Substitutions in an antibody Fv directed at a polymerase nucleotidyl transferase domain

The binder covered a largely helical surface, with adjoining strands and loops, on a polymerase nucleotidyl transferase domain-containing protein from the Terrabacteria group. All structures and binding outcomes were computed, not measured.

Target sequence: MIEEIRRFMRRVGVVHAIFFGSRQRGDNRPHSDLNLVLLDERFAGQKLGRLLPELQEAWKIDLHLELLPSSPEEFEEMQEWNTLAREAAESGLHIDIQEDTNEECDR

Starting Fv: VH: QVQLVQSGAEVKKPGSSVKVSCKASGGSSSSYDFSWVRQAPGQGLEWMGGISLKDGRANYAQKFQGRVTITADESTSTAYMELSSLRSEDTAVYYCARGPVGSFYLTLLYWGRGTLVTVSS VL: DIQMTQSPSTLSASVGDRVTITCRASEGIYDGLAWYQQKPGKAPKLLIYKADELVSGVPSRFSGSRSGTEFTLTISSLQPDDFATYYCQQGYSPPTTFGGGTKVEIK

Predicted complex (target, then binder):
Amino acid sequence: MIEEIRRFMRRVGVVHAIFFGSRQRGDNRPHSDLNLVLLDERFAGQKLGRLLPELQEAWKIDLHLELLPSSPEEFEEMQEWNTLAREAAESGLHIDIQEDTNEECDR
Amino acid sequence: QVQLVQSGAEVKKPGSSVKVSCKASGGSSSSYDFSWVRQAPGQGLEWMGGISLKDGRANYAQKFQGRVTITADESTSTAYMELSSLRSEDTAVYYCARGPVGSFYLTLLYWGRGTLVTVSS
Amino acid sequence: DIQMTQSPSTLSASVGDRVTITCRASEGIYDGLAWYQQKPGKAPKLLIYKADELVSGVPSRFSGSRSGTEFTLTISSLQPDDFATYYCQQGYSPPTTFGGGTKVEIK
């Protein structure tokens, strides 16, 4: 699952995510959503709203994705209002990949 | 099968306070959050604020900050909304509502029947 | 606060008509839009969430769509039970806000 999330992050060009909820803990029901926060400054003020269909299309797994694309600052603000965002911040698994992607080793 | 049962209608004088309760039963498919939404006669819907049963945090629309207090009792699955310094324009139906589990968006899937609060001299 | 501009405010239609109601958000809200139906004397009923996801048990003649910050509720063939007032609501950023409503009346 973590590798599938990393592949998704590479497809959409985001280097920070938080995977959380029952599926991350391993106590999920078989059809439970996968909960993911994507953190990127480029999401500030909904500037990438035209990319939302592309974000959903980039998810290739037959499992419903509950996705929150957010800037880090807007995500902190959301925690004042949203119990799910607080759960992500407090208990989530941070997944990080390197921007400008995997450098492959020679040949 | 989440059901939200609200306290009964109230008639209040200007300057007084009202406290409306909302008790939830069932709930394996609902969030822990309660919201309060009001609707004046012939008017639209207005979110007032909400509270999480999970951690007790309340949040309020700025318009109501200082006049509204939202509390909850997790042991009884009951939320309360108290509105103070009542005016005639506070006459409205007051709804409690809850969303589905696992949503980042505040969506209101389960609604109480509403509590009419009438403010008149 | 995010303003939701809903149009039309009133719509006259006949049974069998295709009905379209529009909401525009003043800022980006991703797919954080819900549609509600309300009949006189009753609480609102959630029809659609996340812009286009139909609540279980809601008739398939209801659908939602999104183009940027513009959202549409469509009733493909209006039925007698569908004469009601409809509201959109953004659930992305506090305070959550509703559109002004669209009353669908019999012609």
């Amino acid at each position: 699952m973590i590798e599938e999330i990393r592949r998704f992050m590479r497809r959409v060009g985001v280097v920070h995510a938080i995977f959380f909820g029952s599926r991350q803990r391993g106590d999920n029901r078989p059809h439970s959503d996968l909960n993911l926060v994507l953190l990127d400054e480029r999401f500030a003020g909904q500037k990438l709203g035209r990319l939302l269909p592309e974000l959903q299309e980039a998810w290739k797994i037959d499992l419903h994705l509950e996705l929150l694309p957010s800037s880090p600052e807007e995500f902190e603000e959301m925690q004042e209002w949203n119990t799910l965002a607080r759960e992500a911040a407090e208990s989530g698994l941070h997944i990080d990949i390197q921007e400008d992607t995997n450098e492959e080793c020679d040949r | 099968q989440v059901q939200l049962v609200q306290s009964g209608a109230e008639v209040k004088k200007p300057g007084s306070s009202v406290k409306v309760s909302c008790k939830a039963s069932g709930g394996s498919s609902s969030s822990y959050d309660f919201s309060w939404v009001r609707q004046a006669p012939g008017q639209g819907l207005e979110w007032m604020g909400g509270i999480s049963l999970k951690d007790g945090r309340a949040n309020y629309a700025q318009k109501f900050q200082g006049r509204v207090t939202i509390t909850a009792d997790e042991s009884t699955s009951t939320a309360y909304m108290e509105l103070s310094s009542l005016r005639s324009e506070d006459t409205a139906v007051y709804y409690c509502a809850r969303g589905p589990v696992g949503s980042f968006y505040l969506t209101l899937l389960y609604w109480g029947r509403g509590t009419l609060v009438t403010v008149s001299s | 606060d995010i303003q939701m501009t809903q149009s039309p405010s009133t719509l006259s239609a006949s049974v069998g008509d295709r009905v379209t109601i529009t909401c525009r958000a003043s800022e980006g809200i991703y797919d954080g839009l819900a549609w509600y139906q309300q009949k006189p004397g009753k609480a609102p009923k959630l029809l659609i969430y996340k812009a286009d996801e139909l609540v279980s048990g809601v008739p398939s003649r209801f659908s939602g769509s999104r183009s940027g910050t513009e959202f549409t509720l469509t009733i493909s063939s209006l039925q007698p039970d569908d004469f009601a007032t409809y509201y959109c609501q953004q659930g992305y950023s506090p305070p959550t806000t509703f559109g002004g409503g669209t009353k669908v009346e019999i012609k």

Binder residues carry the prefix H: (heavy chain) or L: (light chain), and target residues carry none. Numbering is sequential along each chain. Each design was made from, and compared with, the working design, the best obtained up to that point.

1. H:G102S + L:Y30W gave a likely better binder than the starting Fv and became the working design. In CDR-L1, L:Tyr30 had hydrogen-bonded to Gln46 and the backbones of Phe43 and Pro69. L:Trp30 kept only the Pro69 bond but lay against Phe43, Leu48, Leu52 and Pro69, a hydrophobic patch suited to an indole. H:Ser102 in CDR-H3 only grazed Leu84. Neither substitution was tested alone.

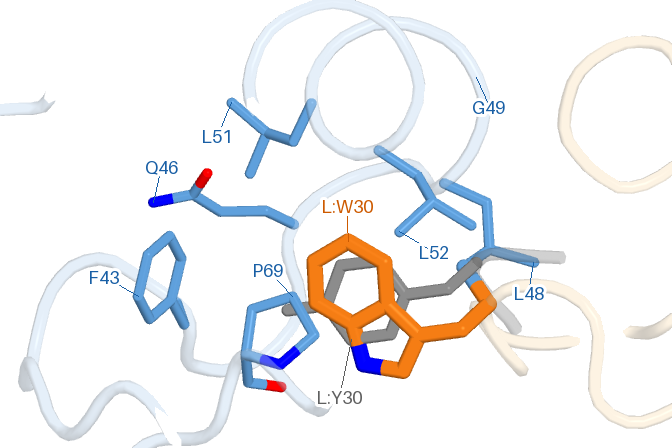
L:Y30W near Phe43, Leu48, Leu52 and Pro69, with the old side chain gray, the new one orange and target residues blue. The close-ups each come from a single predicted structure, whose polar contacts are dashed; only those that persist from model to model count as bonds in the text.

2. H:S103G + H:L106E was predicted to hinder binding severely, and the complex could not be modelled reliably. In CDR-H3, H:Ser103 had made a backbone hydrogen bond to Asn82, and H:Leu106 had rested on Trp81. Glycine may have loosened the loop, or glutamate may have been unsuited to the aromatic surface.

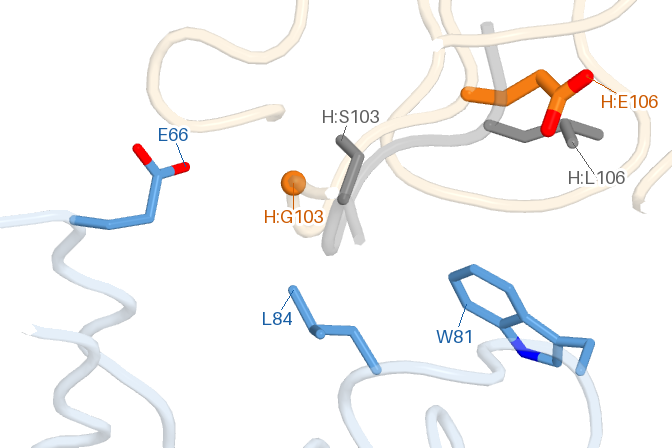
H:S103G + H:L106E with Glu66, Trp81 and Leu84.

3. For L:W30G, the prediction was, in a word, worse. Glycine only brushed Leu48, Gly49 and Leu52, giving up the indole's packing and the hydrogen bond to Pro69, while L:Tyr92 lost Met78. This single substitution supported the value of a large side chain on that patch.

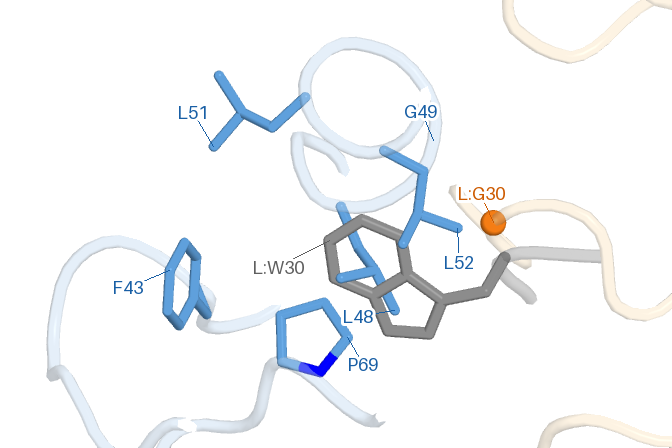
L:W30G with Phe43, Leu48, Leu52 and Pro69.

4. For L:G91F + L:S93K, predicted affinity fell sharply. Both original CDR-L3 residues had lain at the edge of Trp81, and no dependable binding geometry emerged with the larger pair. Crowding was a possible cause, but this design could not assign it to either position.

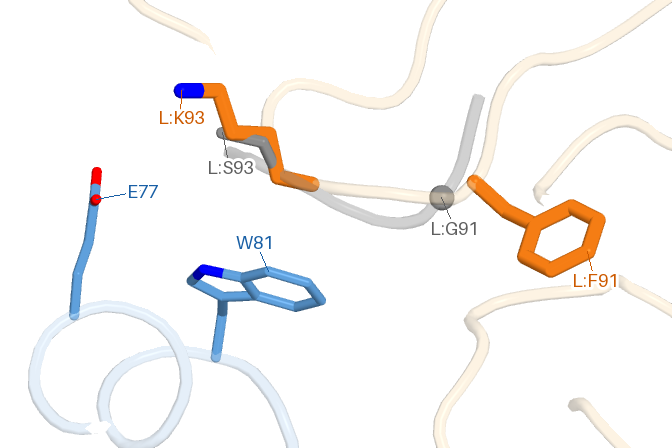
L:G91F + L:S93K with Glu77 and Trp81.

5. The H:S52G + H:S102A form was expected to grip the target less tightly. In CDR-H2, glycine removed the hydrogen bond from H:Ser52 to Thr83, and H:Lys54 also lost contact with that threonine. H:Ala102 settled against Leu84, but any benefit seemed to be outweighed by the losses at Thr83.

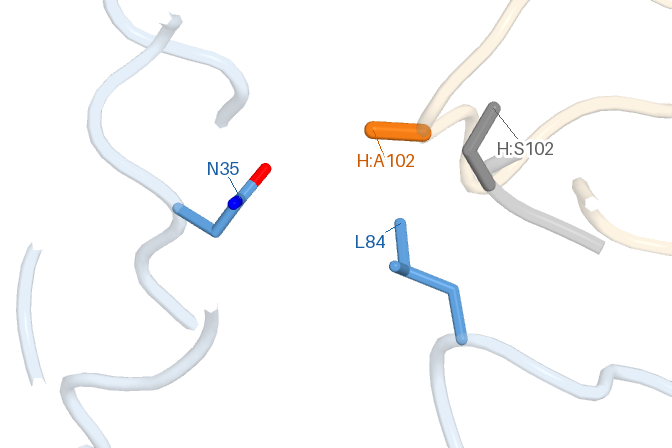
H:S102A with Asn35 and Leu84.

6. H:V101F + L:D31I was likely on par with the working design and was not retained. H:Val101 had touched Thr83 and L:Asp31 had touched Leu52; neither replacement made steady contact. Framework residue H:Trp47 gained Trp81 and H:Tyr105 hydrogen-bonded to the Leu67 backbone, perhaps compensating.

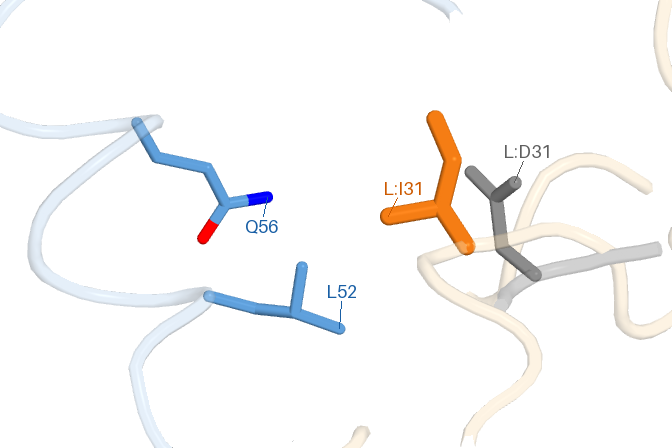
L:D31I with Leu52 and Gln56.

7. L:P94R was predicted to help binding and was carried forward. Proline in CDR-L3 had rested on Trp81; arginine kept that contact and added a salt bridge to Glu77, while H:Trp47 and L:Thr96 also closed on Trp81. A long aliphatic stem with a cationic tip plausibly suited an aromatic ring beside an acid.

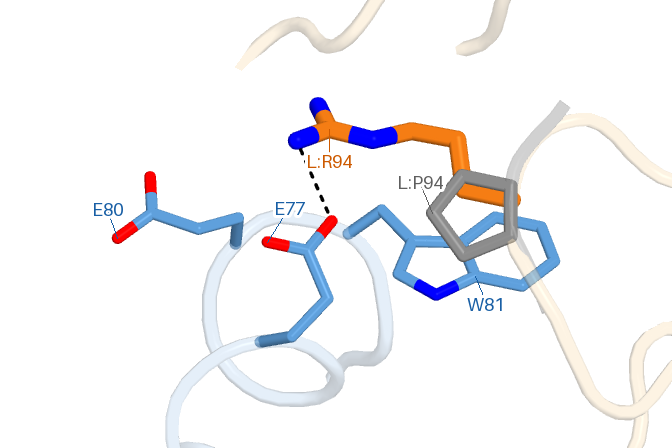
L:P94R with Glu77, Glu80 and Trp81.

8. L:Y92L + L:S93K was judged better in the models and became the working design. L:Leu92 still touched Gln46 but lost the tyrosine's hydrogen bond to it and the contact with Met78. L:Lys93, replacing a serine that had skimmed Trp81, hydrogen-bonded to Gln46 and formed a salt bridge with Glu74. The pair was not separated, but lysine's accommodation here cast suspicion on L:G91F in design 4.

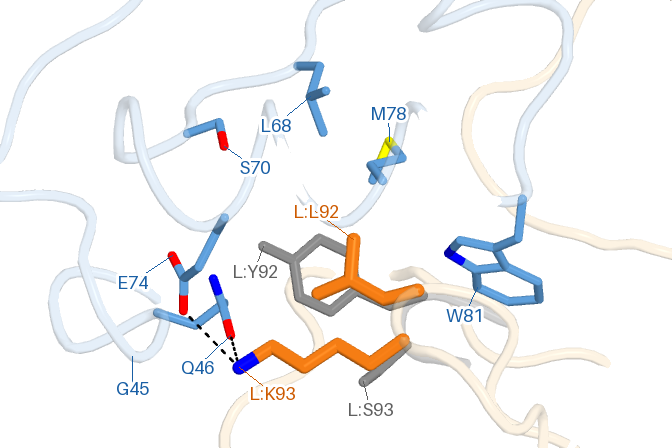
L:Y92L + L:S93K with Gln46, Glu74, Met78 and Trp81.

9. For L:I29F, computed affinity fell. The CDR-L1 isoleucine had only grazed Gln46, phenylalanine made no steady contact, and L:Leu92 gained Met78. The contacts did not explain the decline; the ring may have disturbed the loop presenting L:Trp30.

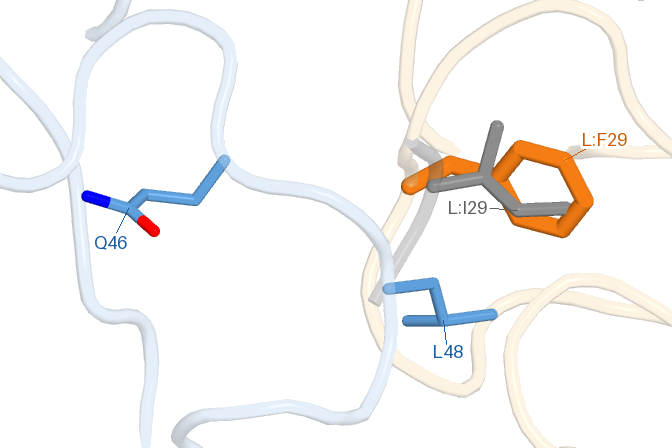
L:I29F with Gln46 and Leu48.

10. The L:W30Q + L:K93S form was predicted to hold the target far less tightly. L:Gln30 touched Leu48 and Leu52 but lacked the indole's contacts with Phe43, Gln46, Gly49 and Pro69. Serine gave up the bonds to Gln46 and Glu74, and L:Asp31 and L:Leu92 lost Leu52 and Gln46, respectively. Hydrophobic and polar anchors were thus weakened together.

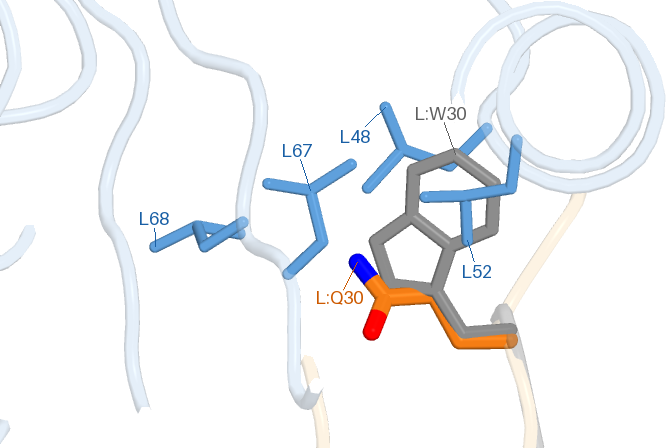
L:W30Q with Leu48, Leu52, Leu67 and Leu68, the old binder laid onto the new pose.

11. L:G28A + L:I29F gave a likely much poorer binder. Both positions remained marginal to the interface, L:Ala28 near Gly45, Gln46 and Gly49, and L:Phe29 near Leu48. Their neighbor L:Trp30, however, exchanged Phe43, Gln46 and Gly49 for Leu55 and Leu67. The loss exceeded that with L:I29F alone, suggesting that the added methyl helped distort the loop.

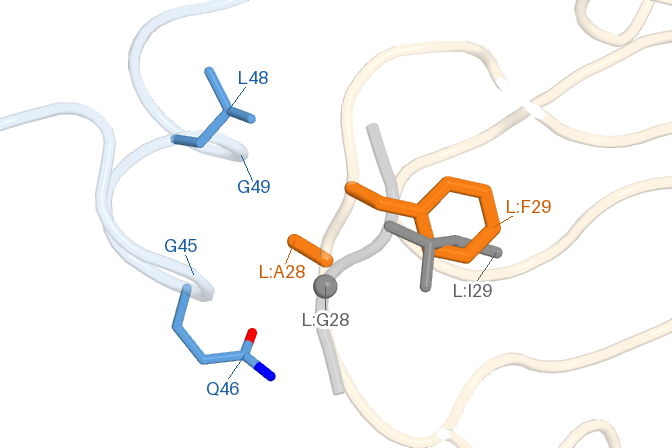
L:G28A + L:I29F with Gly45, Gln46, Leu48 and Gly49.

12. L:G91R was predicted to impair binding greatly. The glycine had made only slight contact with Trp81, yet arginine left the binder without a credible placement. Together with design 4, this suggested that the position had no room for bulk, whether aromatic or charged, or needed glycine's backbone freedom.

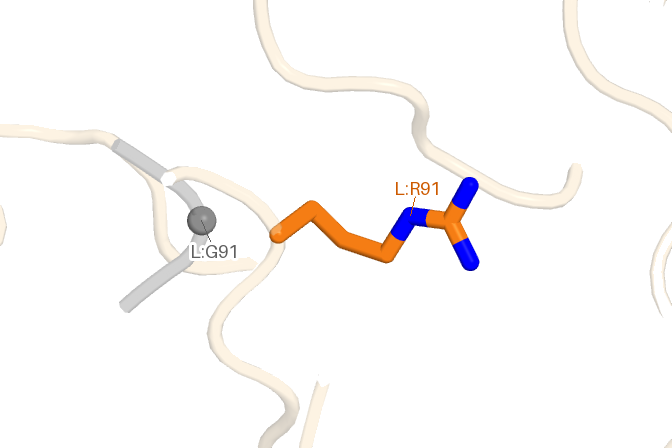
L:G91R, with no target residue close enough to be drawn.

13. The computed verdict on H:S102H + L:T96V was neutral, and the pair was not kept. Histidine, like serine, only skimmed Leu84, and valine preserved the similarly shaped threonine's contact with Trp81. Although H:Phe104 lost Met78, both positions appeared tolerant of these replacements.

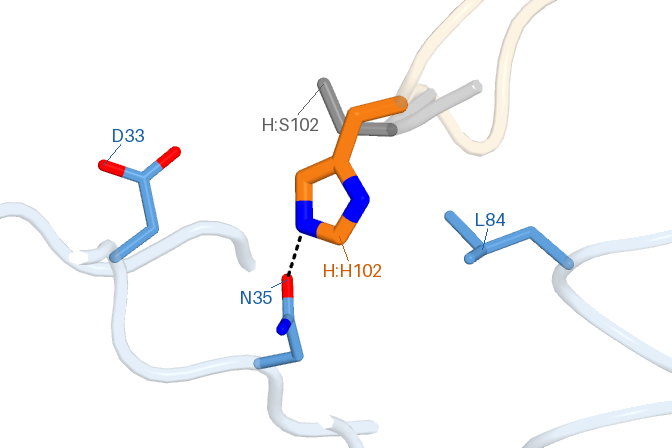
H:S102H with Asp33, Asn35 and Leu84 of the target.

14. For H:Y105L, modelled affinity dropped. Tyrosine and leucine alike lay just within reach of Asn82, and H:Ser52 gained packing against Thr83, so the contacts offered no explanation. The ring may have supported CDR-H3 from within the antibody.

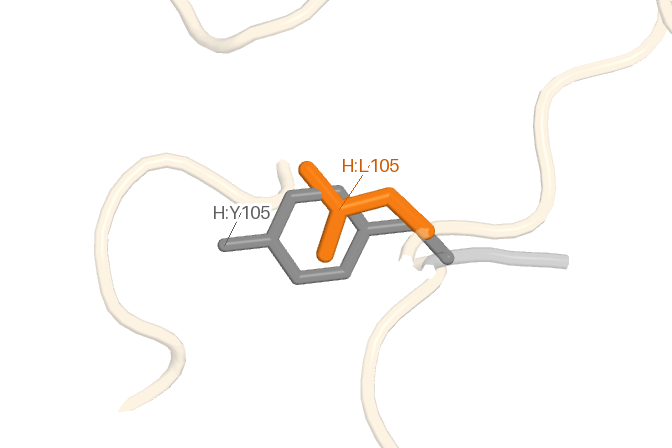
H:Y105L, with no target residue close enough to be drawn.

15. The H:D55N + L:D31E form was expected to bind far more weakly. Neutralizing H:Asp55 in CDR-H2 removed its salt bridge to Arg86, possibly exposing repulsion between that residue and nearby H:Arg57. L:Glu31 kept the Leu52 contact, while H:Phe104 lost Met78. The missing charge was the likelier cause, although it was not isolated.

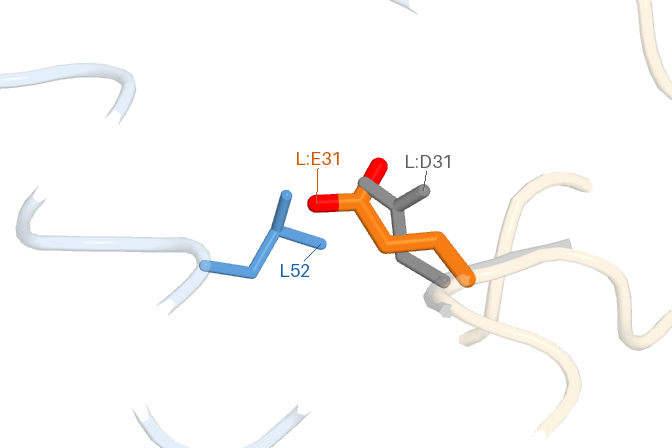
L:D31E with Leu52.

16. H:Y32M + H:F104Y gave a likely poorer binder. Methionine in CDR-H1 lost the tyrosine's contact with Thr83. H:Phe104 had sat among Phe20, Val37, Glu66, Leu68, Met78 and Leu84; H:Tyr104 gained Leu67 and hydrogen bonds to the Leu36 and Glu66 backbones but lost Met78 and Leu84. The new bonds may not have repaid burial of a hydroxyl, though either substitution could have been responsible.

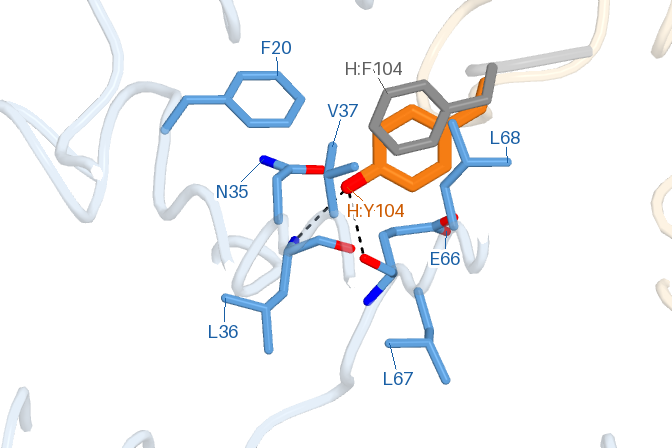
H:F104Y with Phe20, Leu36, Val37, Glu66 and Leu68.

17. H:F104L + L:W30Q was predicted to hinder binding. H:Leu104 kept the backbone hydrogen bond to Asn82 and gained Ala85 but no longer reached Val37 or Glu66. L:Gln30 retained Leu48 and Pro69 while losing Phe43, Gln46 and Gly49. Both smaller side chains probably filled their sites less completely, and their effects could not be separated.

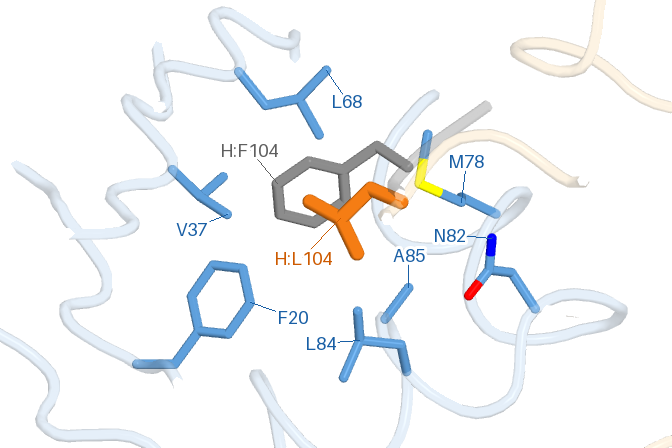
H:F104L with Phe20, Val37, Leu68, Met78, Leu84 and Ala85.

18. H:N59P was, by prediction, neutral and was not adopted. Proline in CDR-H2 lay against Trp81 as asparagine had, suggesting that this contact did not need the amide. Elsewhere, H:Ser102 gained packing against Leu84 and H:Phe104 lost Met78.

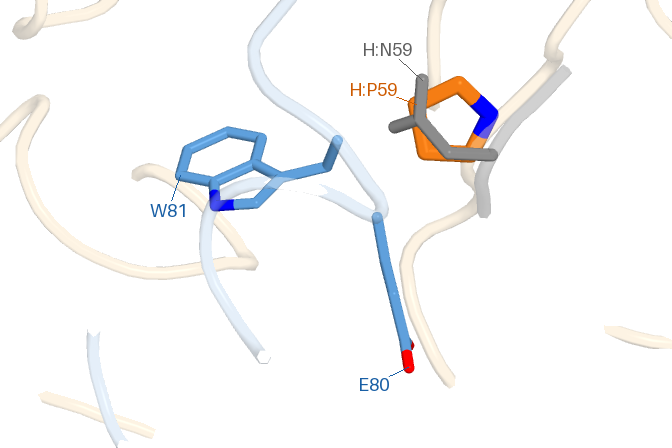
H:N59P with Glu80 and Trp81.

Design 8 was the best overall, carrying H:G102S + L:Y30W + L:Y92L + L:S93K + L:P94R. It had a confidently modelled interface and was predicted to bind far better than the starting Fv.

Final Fv: VH: QVQLVQSGAEVKKPGSSVKVSCKASGGSSSSYDFSWVRQAPGQGLEWMGGISLKDGRANYAQKFQGRVTITADESTSTAYMELSSLRSEDTAVYYCARGPVSSFYLTLLYWGRGTLVTVSS VL: DIQMTQSPSTLSASVGDRVTITCRASEGIWDGLAWYQQKPGKAPKLLIYKADELVSGVPSRFSGSRSGTEFTLTISSLQPDDFATYYCQQGLKRPTTFGGGTKVEIK

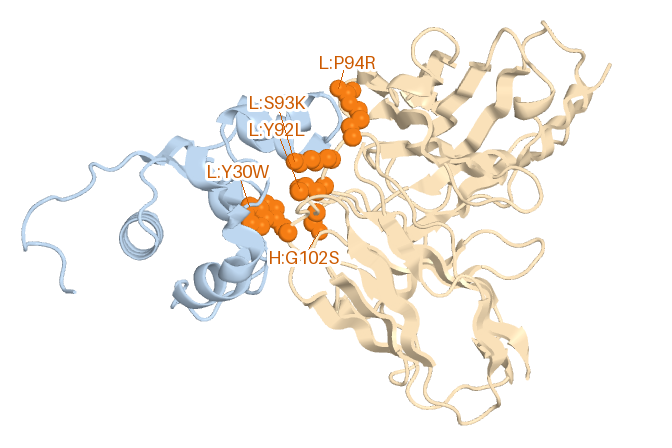
The whole final complex, with the target pale blue, the binder pale orange and side chains that differ from the start as orange spheres.

The predictions favored a binder with two aromatic anchors: H:Phe104 in the mostly hydrophobic site lined by Phe20, Val37, Leu68, Met78 and Leu84, and L:Trp30 against Phe43, Leu48 and Pro69. Around Trp81, they favored packing by H:Leu106, H:Trp47 and CDR-L3. The preferred charges complemented the target's, with L:Arg94 at Glu77, L:Lys93 at Glu74 and H:Asp55 at Arg86, while H:Ser52 supplied a hydroxyl to Thr83. L:Lys50 at Glu66 and H:Asp33 at Thr83 also made polar contacts but were never varied.

The predictions disfavored designs that shrank the anchors or made them more polar, removed the partners of Arg86 or Thr83, or put bulk at L:Gly91 or L:Ile29. Residues with little target contact, including H:Tyr105, could therefore still matter. Only L:P94R improved predicted binding as a single substitution, and much of the remaining guidance rested on paired changes.